# Side-chain replacements in a minibinder against UDP-N-acetylmuramoyl-L-alanyl-D-glutamate synthetase

The target is UDP-N-acetylmuramoyl-L-alanyl-D-glutamate synthetase from Eggerthellaceae.

Target sequence: MKGVRCYNDSKATNVDATLKALAAFGKEKPFVLLGGDDKGTDLTELVRAANKHTLGVVCFGAAGPRFFEAFSEAEVPVFSAEHLEDAFDTALEQVKPGDIVILSPACASFDEFSCFEERGEVFKNLVVKRASERGV

Starting binder: QPRYVNAGIDDEEELERRGRISDRLFSDFARLLVESGLSKEEKREAEDIFIRIMDELYLPAFEYVSEI

Folding the sequences together gives this model.
Amino acid sequence: MKGVRCYNDSKATNVDATLKALAAFGKEKPFVLLGGDDKGTDLTELVRAANKHTLGVVCFGAAGPRFFEAFSEAEVPVFSAEHLEDAFDTALEQVKPGDIVILSPACASFDEFSCFEERGEVFKNLVVKRASERGV
Amino acid sequence: QPRYVNAGIDDEEELERRGRISDRLFSDFARLLVESGLSKEEKREAEDIFIRIMDELYLPAFEYVSEI
């Protein structure tokens, strides 16, 4: 069994995109980072998808408080964090070897980043940095 | 470990092809959006349109980064 597998889906700037990503993992349920620049979209289906397809969620960014409130009755662990790095570290504290972490945030990135591609690059750099710290 | 994952596609070659095309299009779109001078709200709207089109035509793929 290998360590924690990490996936970048920063282009998931809306709920529908995140729903598709979560469904793609089949039986292997990821821990998901949700949040960013809030579009005010209804979150009912996202909560249902998280219950069905995730091990848990971390809600972050400007959307973090609203997402956290929407997840108040979720059937999986729900955490909050202020920014992307904090959110990733929170997920790493919860997962075990063999688990998956995905950034599939269901939000635009303009609260913290200039574009979703920058958000993705920052996330990939965090993953590489944390991998280096554990492998040493 | 597959580079790209998509619920509707089992063919690794097709997933790789779609992933590369998708990455290029998203990168180009993101660059144009940053350079555009559009308001934050207009950028949100443009992203929503583009992401929905990509989802309908190519099925989403996402990128394996690394193992920790």

All structures and outcomes are computed rather than measured, with each effect coming from a comparison of predicted interfaces.

Round 1. Variant F26S, in the binder's first helix, gives a predicted affinity gain. The phenylalanine lies against target K11 and F116, whereas serine touches only F116. Elsewhere, binder L33 reaches target F110 and binder Q1 gains a hydrogen bond to target R5. Removing the bulky ring may let the helix settle more comfortably. F26S enters the running best.

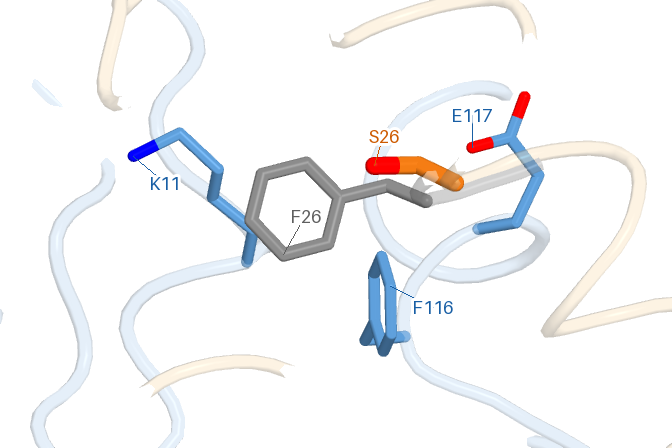
F26S with target K11, F116 and E117; the old side chain is gray, the new one orange and the target residues blue. In every panel, a dashed line is a polar contact in that particular model; only those that persist from model to model count as bonds in the text.

Round 2. Where R52K is made in the second helix, modelled affinity is preserved. Arginine forms a salt bridge with target D16, while lysine, despite its matching charge, finds no lasting partner. The bridge appears to contribute little, and the running best keeps R52.

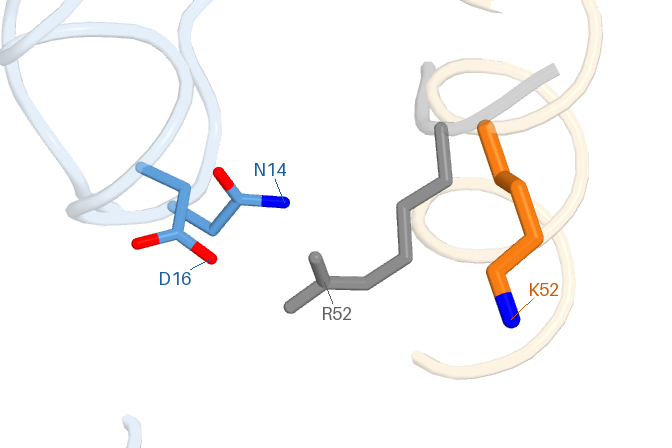
R52K with target N14 and D16.

Round 3. When F50Y is put into the second helix, predicted affinity holds. Either ring rests against target F116, so the added hydroxyl seems to offer nothing new. Binder L33 loses touch with target F110, and the replacement is not kept.

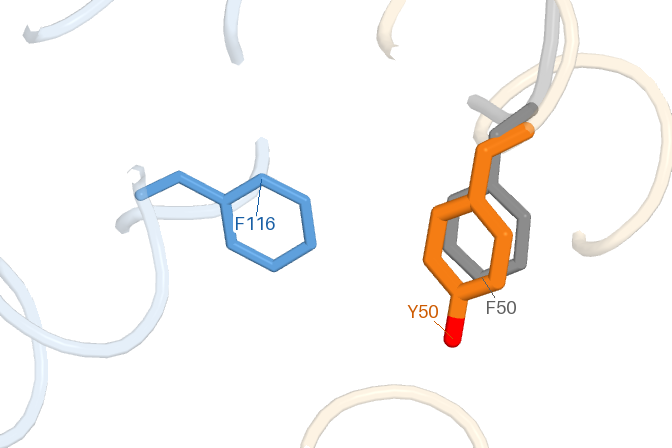
F50Y with target F116.

Round 4. Variant I51E, in the second helix, gives parity in predicted affinity. Isoleucine contacts target K11 and F116; glutamate instead hydrogen-bonds to target N14 and touches A17. The polar interaction may offset the lost nonpolar contact. I51 stays.

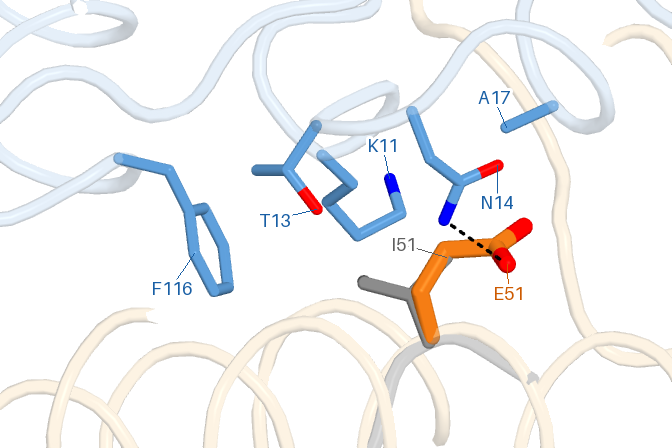
I51E with target K11, T13, N14, A17 and F116.

Round 5. Where E47F is made in the second helix, computed affinity drops sharply. The glutamate sits against target F110 and F116, but the variant cannot be placed reliably on the target, so its contacts are unknown. Although aromatic neighbors might seem to suit phenylalanine, its rigid ring may be too large for the space. E47 stays.

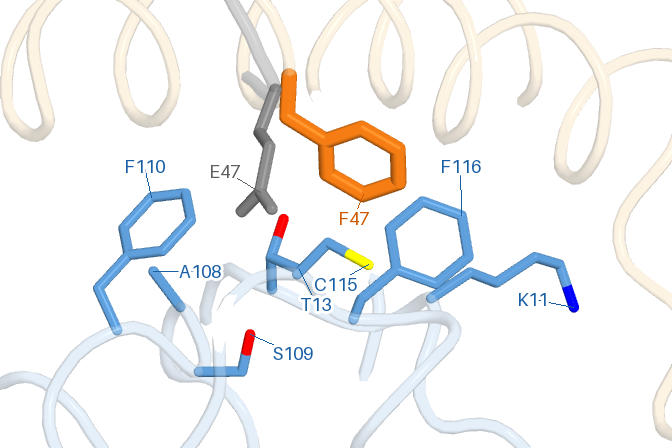
E47F with nearby target residues, including T13, F110 and F116.

Round 6. With I68F at the end of the binder's strand, expected affinity holds. Both residues make a backbone hydrogen bond to target V4 and nestle among target C6, F88, L92, R130, A131 and R134, though the ring loses V127. This largely hydrophobic site apparently accepts either shape. The running best keeps I68.

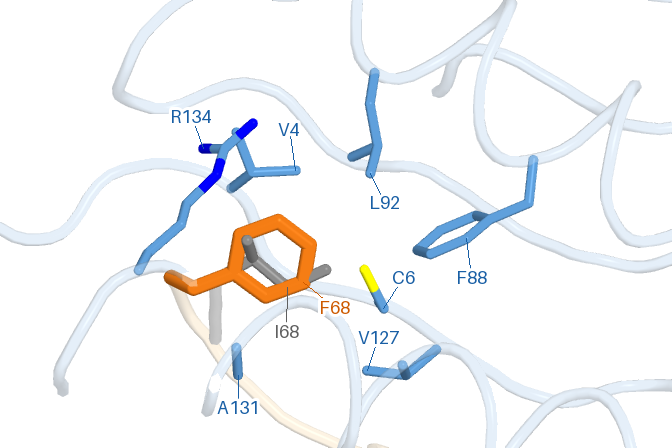
I68F with target V4, C6, F88, L92, V127, A131 and R134.

Round 7. Variant S66A, in the strand, leaves predicted affinity level. The position's hydrogen bond to target C6 runs from backbone to backbone and survives, suggesting that the serine hydroxyl is dispensable. Among other shifts, binder S27 gains a hydrogen bond to target E117 and binder D48 loses its salt bridge to target K39. The replacement is not kept.

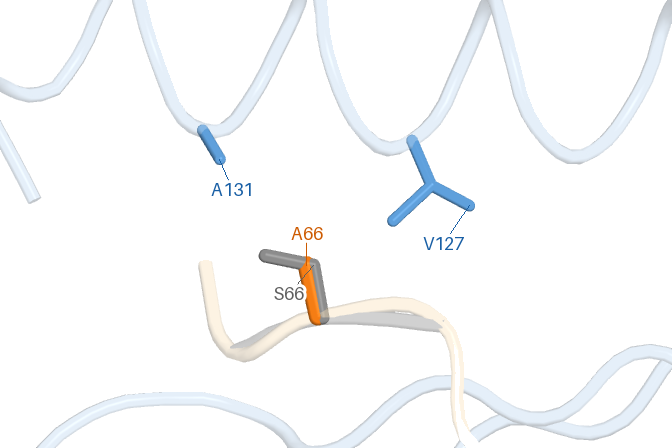
S66A with target V127 and A131.

Round 8. Where E47V is made, modelled affinity is preserved. Valine keeps the contacts with target F110 and F116 and adds T13, while binder L33 and V34 lose target F110 and C115, respectively. Taken with E47F, this suggests that size matters more here than negative charge. The running best is unchanged.

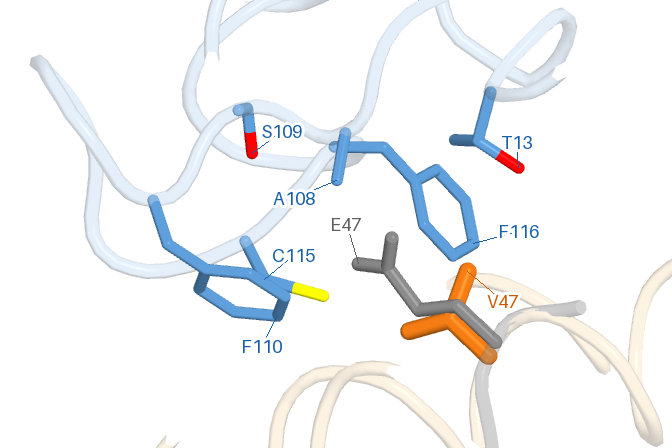
E47V with target T13, A108, S109, F110, C115 and F116.

Round 9. When V65W is put into the strand, predicted affinity holds. Tryptophan retains the backbone bond to target C6 and the contacts with K124 and V127. It gives up valine's close fit against target C6, Y7 and N8, but reaches V128 and hydrogen-bonds to the K124 backbone. The exchange seems even, and V65 stays.

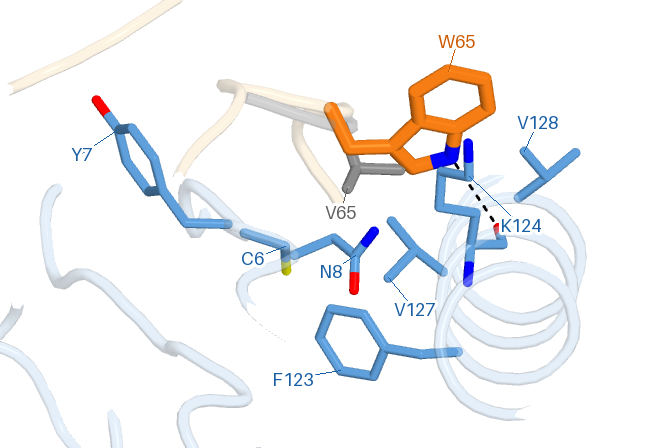
V65W with target C6, Y7, N8, F123, K124, V127 and V128.

Round 10. Variant S27N, in the first helix, gives parity in computed affinity. Serine and asparagine both only graze target E117, so exchanging these small polar groups probably alters little. S27 is retained.

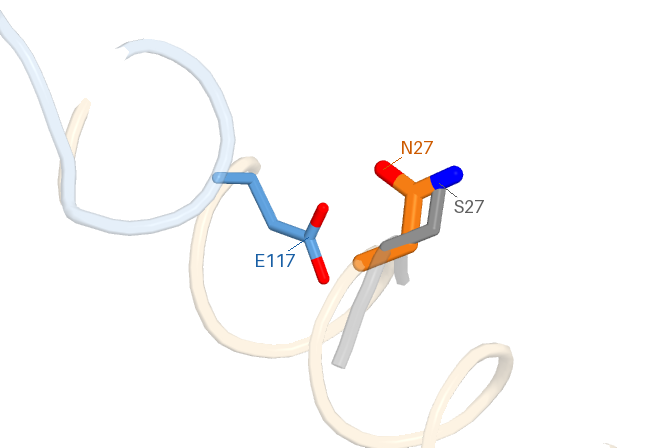
S27N with target E117.

Round 11. Where Q1K is made in the binder's N-terminal loop, expected affinity is preserved. Glutamine's hydrogen bonds to target R5 and Y7 disappear, and lysine lies against R5, bringing like charges together. A mobile chain end may absorb both changes at little cost. Q1 stays.

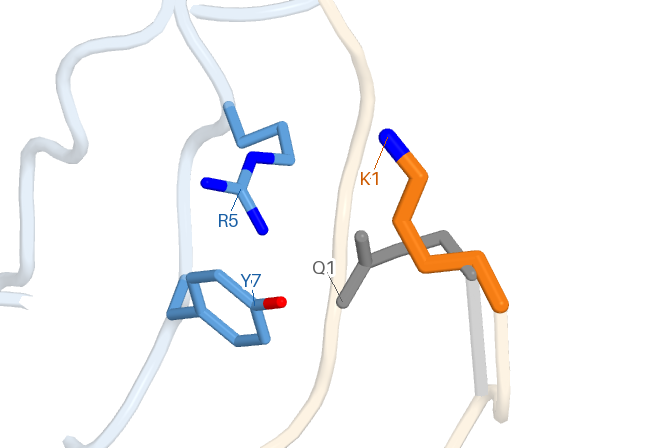
Q1K with target R5 and Y7.

Round 12. When P60L is put into the loop before the strand, predicted affinity rises greatly. Proline only brushes target K11, and leucine only brushes target A17. Binder D23 gains a salt bridge to target K11, while binder Q1 loses its hydrogen bond to target R5 and binder A7 leaves target A24. These contacts do not explain so large a gain; one possibility is that releasing proline's backbone constraint helps the helices and strand seat together. P60L joins the running best.

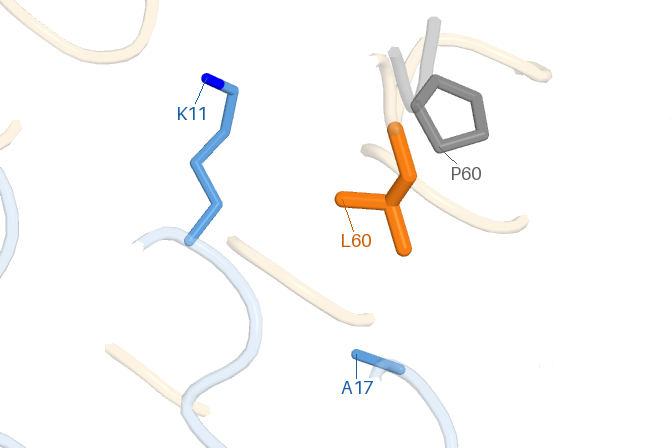
P60L with target K11 and A17.

Round 13. Variant F62Y, in the same loop, gives a large loss in predicted affinity. Both rings occupy a pocket formed by target Y7, D9, A21, A24, F25 and I102. The lining is mostly nonpolar, so the hydroxyl may crowd it or be costly to bury. Binder D23, L33 and D48 also lose their links to target K11, F110 and N14, respectively. F62 is retained.

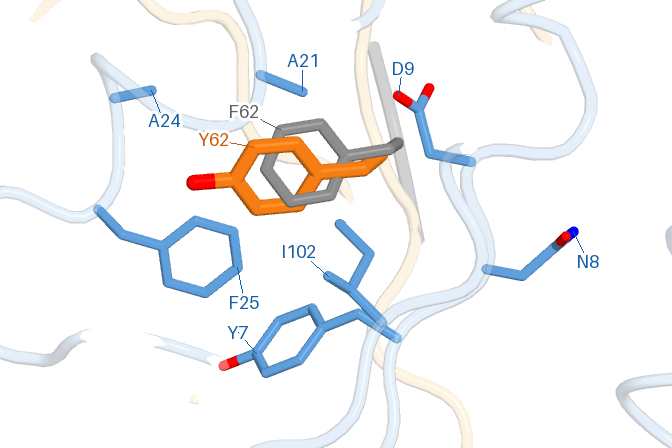
F62Y with target Y7, N8, D9, A21, A24, F25 and I102.

Round 14. Where D48A is made in the second helix, modelled affinity is preserved. Aspartate hydrogen-bonds to target N14 and forms a salt bridge with K39, whereas alanine makes no persistent contact. The bridge from binder D23 to target K11 also goes. These polar pairs may barely repay the cost of shedding water. D48 stays.

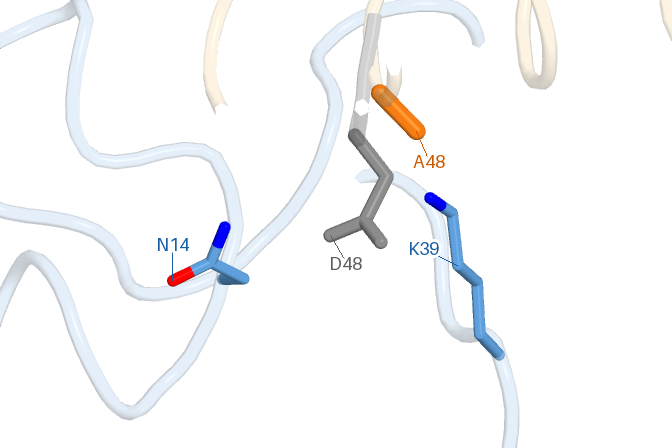
D48A with target N14 and K39.

Round 15. When D55T is put into the second helix, computed affinity falls steeply. Threonine still touches target K20 but cannot replace aspartate's salt bridge to it, and renewed contact between binder A7 and target A24 does not compensate. This charge pair appears to matter much more than those at binder positions 48 and 52. D55 is retained.

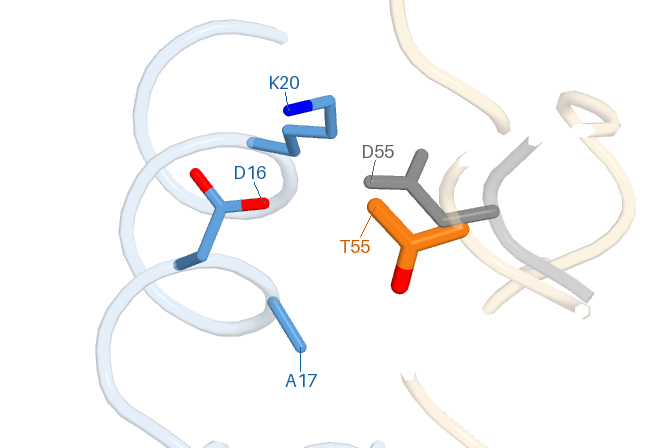
D55T with target D16, A17 and K20.

Round 16. Variant E67K, in the strand, gives a large predicted affinity loss. Glutamate lies along target K2 and G3 and hydrogen-bonds to the G3 backbone. The lysine variant has no dependable bound arrangement, so the cause is uncertain. Losing that bond and placing a positive charge near target K2 are plausible reasons. E67 stays.

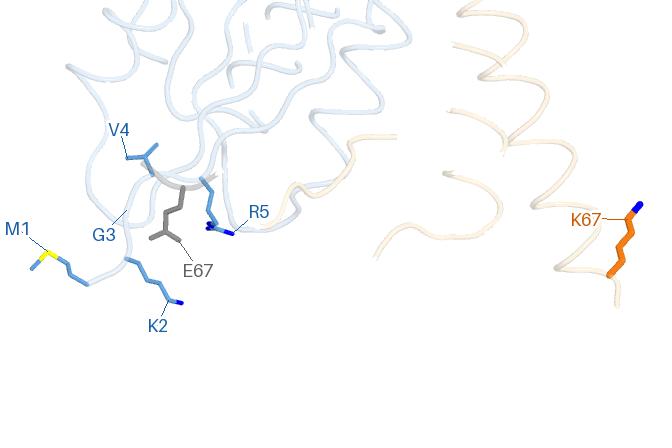
E67K, laid onto the earlier design's pose, with target M1, K2, G3, V4 and R5.

Round 17. Where S66K is made in the strand, predicted affinity climbs. Lysine keeps the backbone bond to target C6 and extends to V128 and A131, which neither serine nor alanine reaches. Its long aliphatic stem may supply useful nonpolar contact, although other shifts could contribute. Binder A30 moves from target E117 to F116, binder R44 meets target K39, and the backbone of binder A61 bonds to target K11. Binder D23 and L33 lose target K11 and F110. S66K joins the running best.

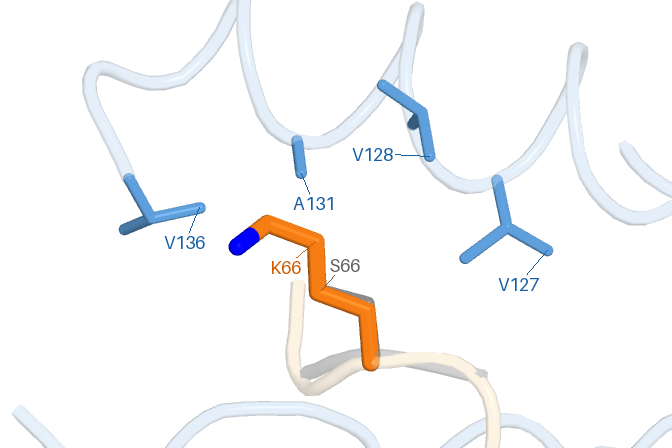
S66K with target V127, V128, A131 and V136.

The best design overall is F26S+P60L+S66K, which is predicted to bind far better than the starting binder.

Final sequence: QPRYVNAGIDDEEELERRGRISDRLSSDFARLLVESGLSKEEKREAEDIFIRIMDELYLLAFEYVKEI

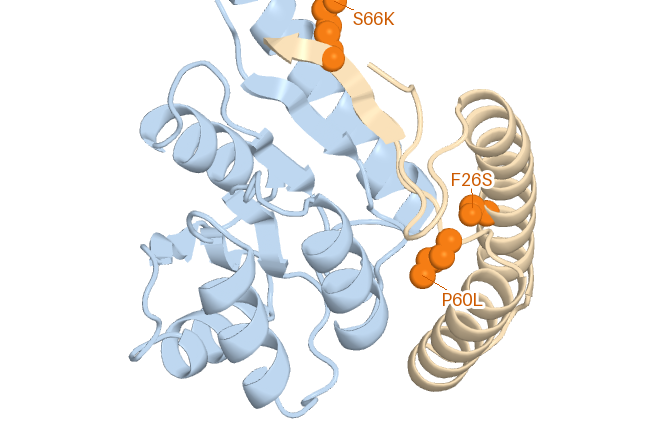
The whole final complex, with the target pale blue, the binder pale orange and the side chains that differ from the start as orange spheres.

The predictions favor a binder whose strand pairs through its backbone with target V4, C6 and N8. Along that strand, they favor hydrophobic side chains at 65 and 68, where larger aromatics bring no gain, a long side chain such as lysine at 66 to reach target V128 and A131, and glutamate at 67 beside target K2 and G3. In the preceding loop, they prefer phenylalanine at 62 for the mostly nonpolar pocket and leucine over proline at 60.

On the binder's helices, the predictions favor aspartate at 55 to pair with target K20, a small residue such as serine at 26 beside target F116, and a modestly sized one, glutamate or valine, at 47 against target F110. The polar contacts of binder positions 1, 48 and 52 appear individually dispensable, and positions 27, 50 and 51 tolerate the replacements tried. The choices to avoid, by these predictions, are phenylalanine at 26 or 47, loss of the charge at 55, a ring hydroxyl at 62 and charge reversal at 67.